# Reading a minibinder's interface with a Bacillaceae bacteriocin

Our target is a bacteriocin from Bacillaceae: MKKIFFSVAAATFLALASQQVLAAEPETVSEQEGVSNADVTPFETVDAQSTVWIWSRGITNVTDTRKTAYSNYYHRDRPHRSAAQLGNDRAVSPLGGPGATTYASIRGNKNLPATFYRFTY

We start from this minibinder: MTLFERFVRELKQEMKKRGLPTSILKASGDGDEADIMQTMAETVALMYPELKEYVKELLKRYQRERAAQ

Structure prediction before any mutation:
Amino acid sequence: MKKIFFSVAAATFLALASQQVLAAEPETVSEQEGVSNADVTPFETVDAQSTVWIWSRGITNVTDTRKTAYSNYYHRDRPHRSAAQLGNDRAVSPLGGPGATTYASIRGNKNLPATFYRFTY
Amino acid sequence: MTLFERFVRELKQEMKKRGLPTSILKASGDGDEADIMQTMAETVALMYPELKEYVKELLKRYQRERAAQ
Repeated sequence: MKKIFFSVAAATFLALASQQVLAAEPETVSEQEGVSNADVTPFETVDAQSTVWIWSRGITNVTDTRKTAYSNYYHRDRPHRSAAQLGNDRAVSPLGGPGATTYASIRGNKNLPATFYRFTY
Repeated sequence: MTLFERFVRELKQEMKKRGLPTSILKASGDGDEADIMQTMAETVALMYPELKEYVKELLKRYQRERAAQ
């Protein structure tokens, strides 16, 4: 039985700014997830700030060799995206407008590390 | 009508019956229907806590139906 980790990471990455452009810091959030077993328990891999944004991500559809990483992101007020990565392969959602949920998922080798992102603009 | 389509329709109907907006179900992008149903249930439960027990039972029913096909 594997532990399921819920994490909210407001990981602050080094701002990417050019000296020729007034500083604009992209907001990038990185989440690290523990390895879940074959089951994903609903309501355990979702984070929210009140009803402003809701981020659901995790691992699903696990077989002996494959798994799917998903990252789904709702934001009430701002344009946004989500992304899920397995190893070096990444799926990035289309841009979502305020009030929509973006969906991104990627399927691959079950032993690859998964990384989940949300982006608010 | 697919299982996913029934899930979405049934959820929308209950939200409408309770006088709640369904706009939170707007979507951008594609995914596996199982994780989308789960995300919809989680999102509705957080946005409208009065629906939490309803949507948890709805999701559980549809996950059982999906596993049985």

All structures and all effects on binding here are computed predictions, not measurements.

## The binder's strand and second helix

Trial 1 swaps S28N+D30I+T39N into the binder, and computed binding goes down sharply. In the starting design, our reference, binder S28 pairs backbone to backbone with target T101 and Y103 and hydrogen-bonds to the backbone of L95. Binder T39 hydrogen-bonds to target S56 and N72, while binder D30 only grazes the surface. The variant has no reliable placement, and we can't say which swap is responsible.

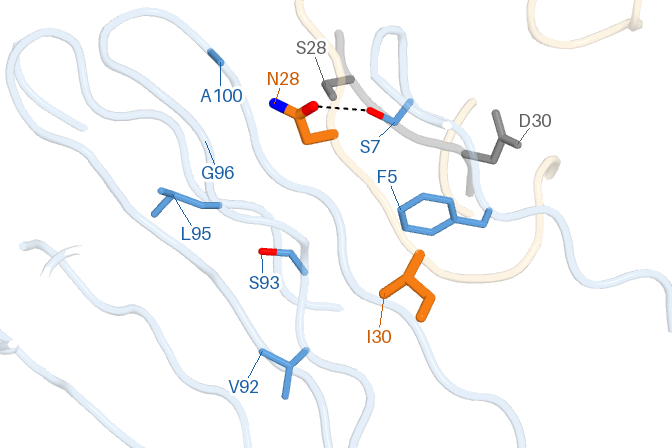
S28N and D30I near target V92, S93 and L95, with old side chains gray, new ones orange and target residues blue. In every panel, a dashed line is a polar contact in that particular model; the description keeps to bonds found in a majority of the models.

Trial 2, I24N+T39N, also ranks far worse, with no trustworthy pose. Binder I24 lies against target Y74 in the reference, and asparagine is a polar substitute for that greasy contact. Notice that both trials share T39N. Threonine's compact fit among target S56, N72 and Y103 may matter, though neither trial tests it alone.

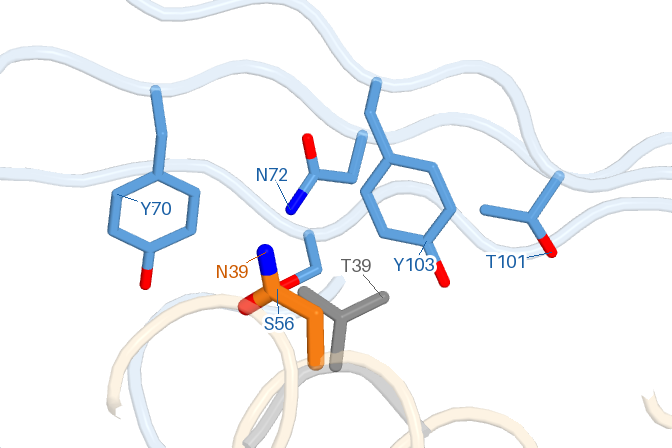
T39N near target S56, N72 and Y103, with the variant laid onto the earlier pose.

S28G, in trial 3, is expected to hurt, and the binder's position becomes uncertain. Glycine lacks the hydroxyl that reaches the backbone of target L95 and offers little to rest against T102. It may also loosen the binder's strand.

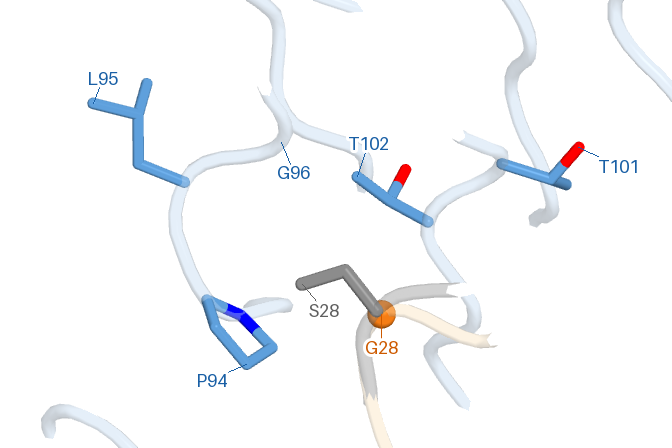
S28G beside target L95, T101 and T102.

Trial 4 brings D35W, which the calculation strongly disfavors. The small aspartate on the binder's second helix sits against target Y70. You might expect tryptophan to stack there, but no dependable complex emerges. I suspect the big ring lacks room.

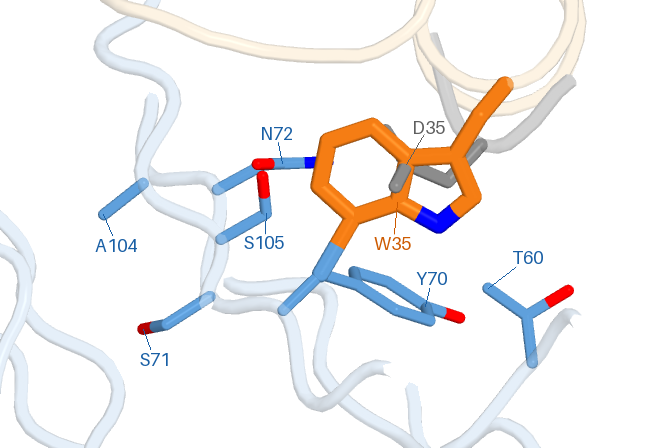
D35W near target T60, Y70 and N72.

With S28D+Q38K+M40I in trial 5, computed binding drops a long way. In the reference, binder Q38 hydrogen-bonds to target Y70 and touches P42, while binder M40 just brushes target Y103. Aspartate at binder position 28 cannot donate serine's hydrogen bond, which could contribute. Without a reliable pose, we can't divide the blame.

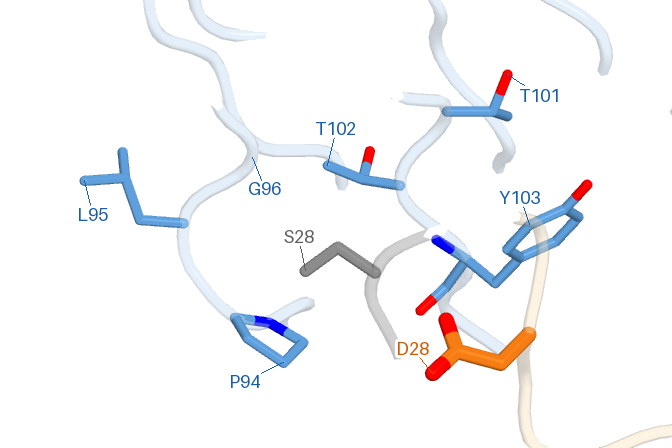
S28D near target L95, T101 and Y103, with the variant laid onto the earlier pose.

## The nonpolar contacts along the helices

Trial 6, I36T+M47L+L59M, is computed to be unfavorable, and its docking is unresolved. In the reference, binder I36 rests on target Y103, binder M47 lies against target T51 and Y74, and binder L59 skims target F43. Threonine's smaller nonpolar surface or leucine's shorter reach could each be costly.

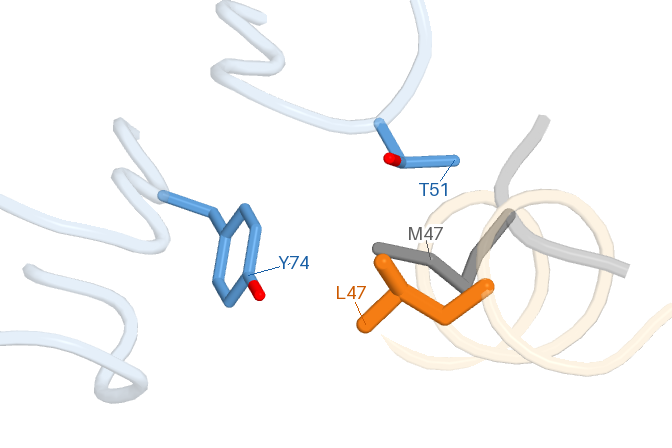
M47L beside target T51 and Y74.

M47N+K56Y ranks much worse in trial 7. Asparagine gives up the long nonpolar chain of binder M47, and tyrosine puts a rigid ring where the flexible binder K56 leans on target F43. The variant can't be placed with confidence, so either could be the cause.

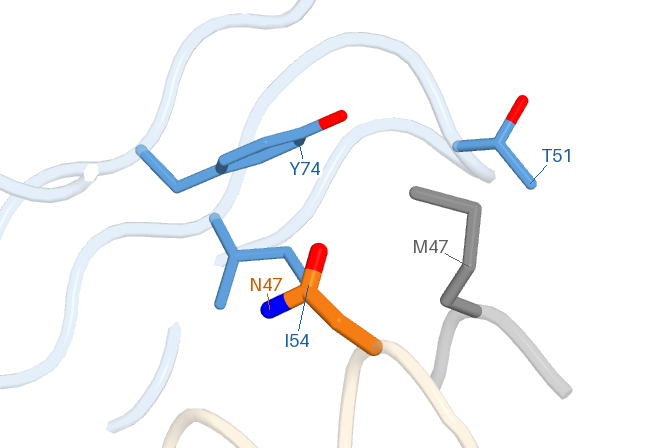
M47N near target T51, I54 and Y74.

In trial 8, S23Y+L46F is disfavored by the calculation, again without a credible pose. Binder S23 hardly reaches target G99, whereas binder L46 nestles against target V46 and I54. Both swaps add an aromatic ring, and crowding is one possible explanation.

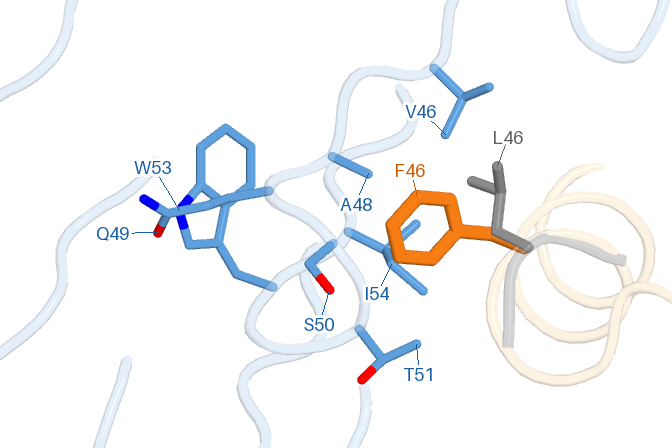
L46F near target V46, W53 and I54, with the variant laid onto the earlier pose.

## Around target E44 and F6

Trial 9 is E42R, and computed binding goes up. The binder's glutamate hydrogen-bonds to target S56 and the backbone of F43, and touches F43 and V46. Arginine keeps only the V46 contact but adds a salt bridge to target E44. Removing a negative charge from an acidic neighborhood plausibly helps, as may the new ion pair. This becomes the reference.

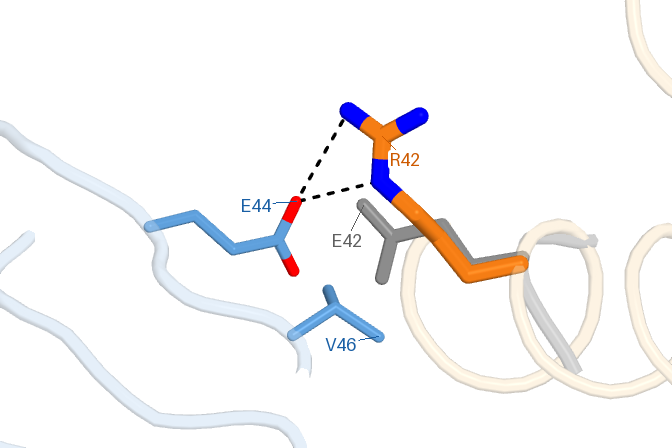
E42R with target E44 and V46, the old binder laid onto the new pose.

A27G+R42I+E57R, trial 10, is computed to be favorable and takes over as the reference. Binder A27 rests on target Y103, whereas G27 makes a backbone hydrogen bond with target F6. Binder I42 gives up the salt bridge and only grazes target T60 and Y70, so that ion pair is evidently dispensable. Binder position 57 has no lasting contact either way.

The pose also moves. Binder F4 now meets target F6, and binder I24 gains backbone hydrogen bonds to target T101 and Y103. Binder K26, S28 and D35 let go of target A100, L95 and T60, respectively. Losing alanine's methyl may permit this arrangement, but no swap is isolated.

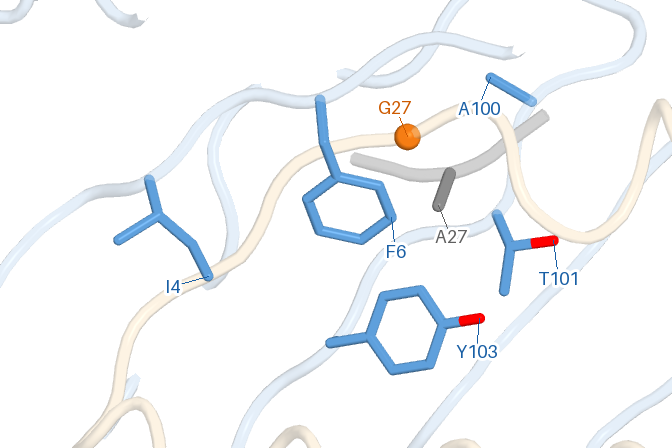
A27G among target F6, T101 and Y103.

Trial 11, E5T, leaves computed binding essentially unchanged. Neither side chain at this spot on the binder's first helix holds on to the target, so we keep the reference.

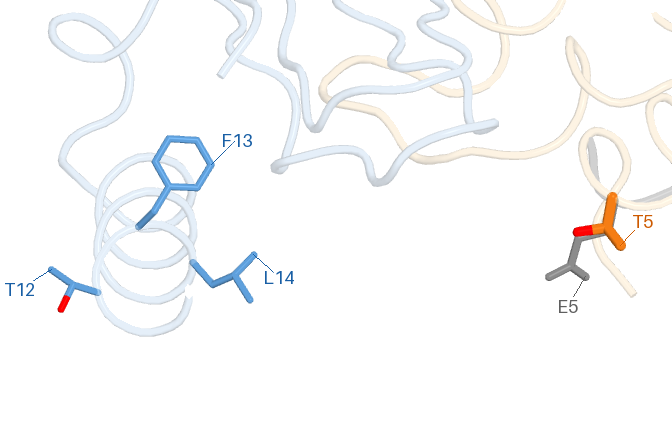
E5T, with target T12, F13 and L14.

## The helix face and the strand pairing

D35Y+T43N+M47E is expected to hurt in trial 12. Binder Y35 lies on target T60 and Y70, where aspartate touches T68. Binder N43 trades threonine's hydrogen bonds with target S56 and N72 for one with T101, and touches I54. Binder E47 loses methionine's packing on target I54 and scarcely reaches T51 and Y74.

The binder shifts, and its D30, D32 and Q38 gain hydrogen bonds, while its I24 loses those to target T101 and Y103 and its S28 leaves target F5. The new contacts apparently don't repay the old.

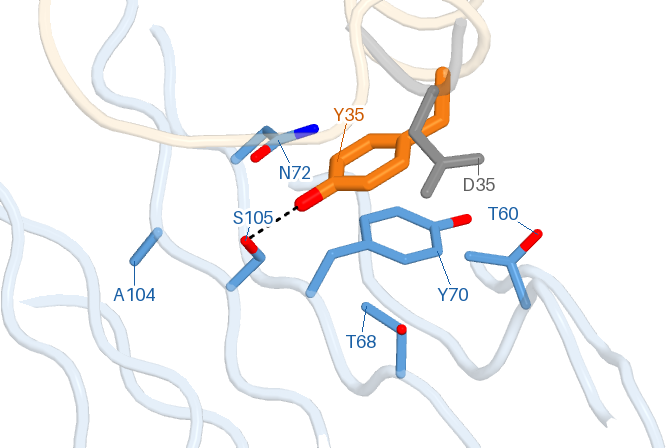
D35Y near target T60, T68 and Y70, the old binder laid onto the new pose.

Trial 13, K12R+K26A+D30V, ranks about level with the reference, which stays. Binder V30 keeps the backbone pairing with target Y103 and S105. It gives up aspartate's salt bridge to target K3 and hydrogen bond to V92, and packs against A91, V92, S93 and A104. Meanwhile binder R12 loses lysine's hold on target V8, binder A26 no longer touches target S7, and other contacts with target I4, F5 and F6 disappear. Gains and losses may be cancelling.

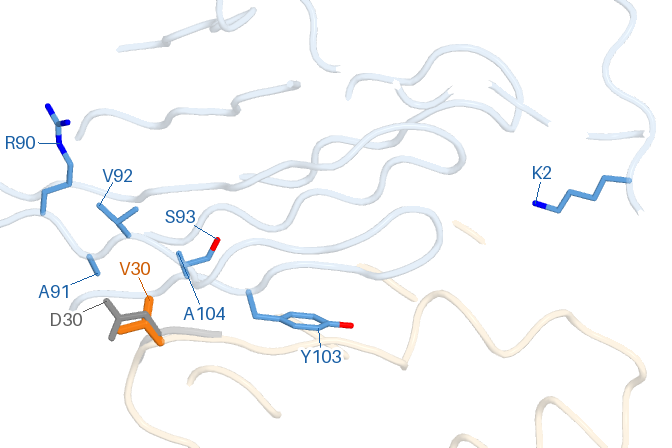
D30V near target A91, V92, S93 and A104.

G27Y, in trial 14, is computed to be strongly unfavorable. The tyrosine lies on target Y103, but glycine's backbone bond to F6 is gone. As the pose shifts, binder F4 leaves target F6, binder S28 leaves target F5, and binder I24 loses its bond to target Y103. Fresh contacts with target T45, P94 and L95 seem not to compensate. I infer that the reference pose needs very little bulk here.

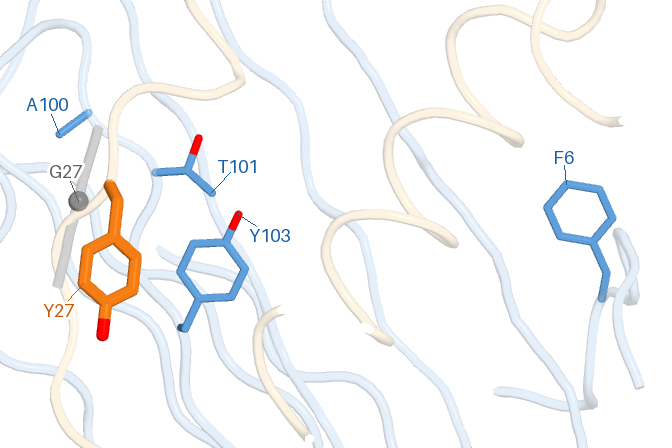
G27Y among target F6, T101 and Y103.

For trial 15, D30V+L46Q, the calculation favors the variant, and it becomes the reference. Binder V30 again trades the salt bridge for packing on target A91, V92 and A104, with its backbone pairing intact. Valine suits both a strand and a nonpolar patch. Binder L46 is by now only skimming target V46, whereas glutamine settles against it and hydrogen-bonds to S56. Since D30V also appears in a neutral trial, glutamine may supply the gain, but neither swap is tested alone.

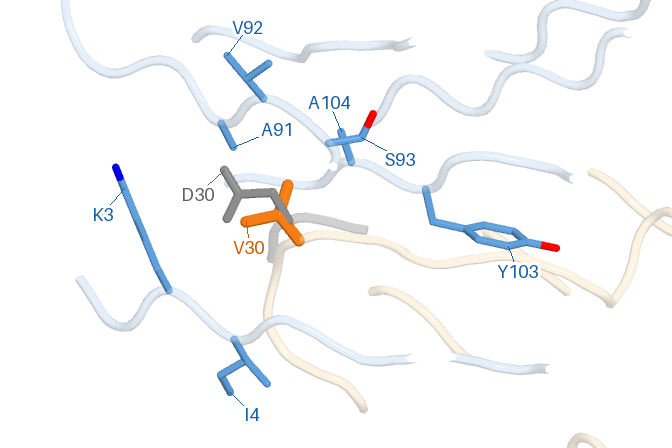
D30V beside target K3, A91, V92 and A104.

Trial 16, E53D, makes no real difference to computed binding, and the reference stands. The swap keeps the charge at a position on the binder's third helix that has no stable target contact before or after.

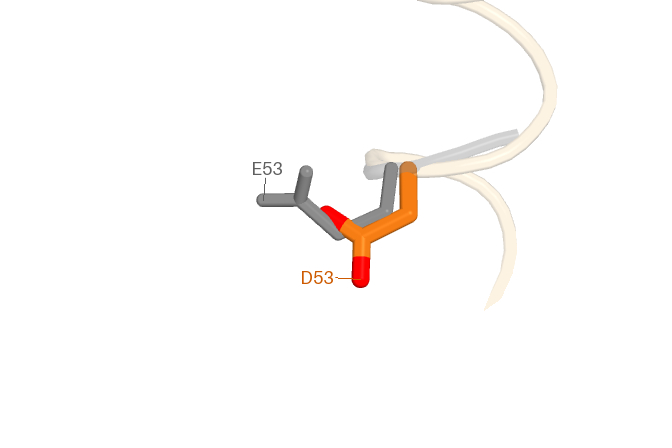
E53D, with no target residue close enough to be drawn.

V30S+D32G+I42M ranks far worse in trial 17. Binder S30 keeps the backbone pairing but loses valine's packing on target A91, V92 and A104. Binder G32 grazes target S105 just as aspartate does, and binder M42 rests on target E44 and Y70, as isoleucine now does. Binder Q38 and Q46 even gain hydrogen bonds to target N61 and E44. The lost packing is my main suspect, perhaps with added flexibility from glycine, though the contacts don't fully explain so large a drop.

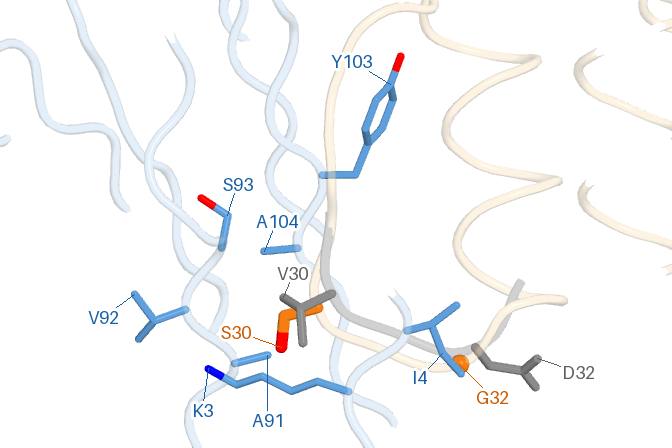
V30S and D32G near target A91, V92, Y103 and A104.

## What this target wants

The best design comes from trial 15 and carries A27G+D30V+E42I+L46Q+E57R. It ranks far better than the start, with a confidently predicted interface: MTLFERFVRELKQEMKKRGLPTSILKGSGVGDEADIMQTMAITVAQMYPELKEYVKRLLKRYQRERAAQ

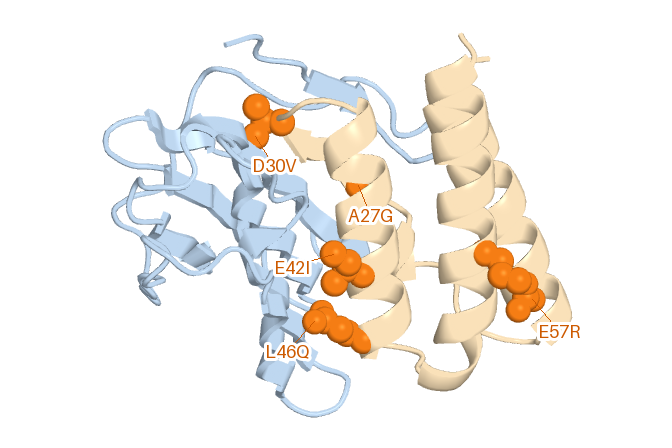
The whole final complex, with the target pale blue, the binder pale orange and the side chains that differ from the start as orange spheres.

The predictions favor a binder that runs its backbone along target T101, Y103 and S105, using binder positions 24, 26, 28 and 30. They prefer serine at binder position 28 and glycine at 27, which seems to let the target's F6 region come close. A compact nonpolar side chain such as valine suits position 30, facing target A91, V92 and A104.

On the binder's second helix, the favored design uses T39 and T43 to hydrogen-bond with target N72, and T43 and Q46 to reach S56. Binder D35 and Q38 bond to target N61 and T60. Nonpolar side chains complete the face, with binder I36 and M40 on target Y103, binder I42 against target E44 and Y70, and binder M47 on target I54.

The calculations argue against large rings at binder positions 27 and 35, glycine at 28, and glutamate at 42 near target E44. Replacing binder V30, T39, T43 or M47 also looks risky, although that evidence comes only from combined swaps. The swaps tried at binder positions 5 and 53, away from the interface, are expected to matter little.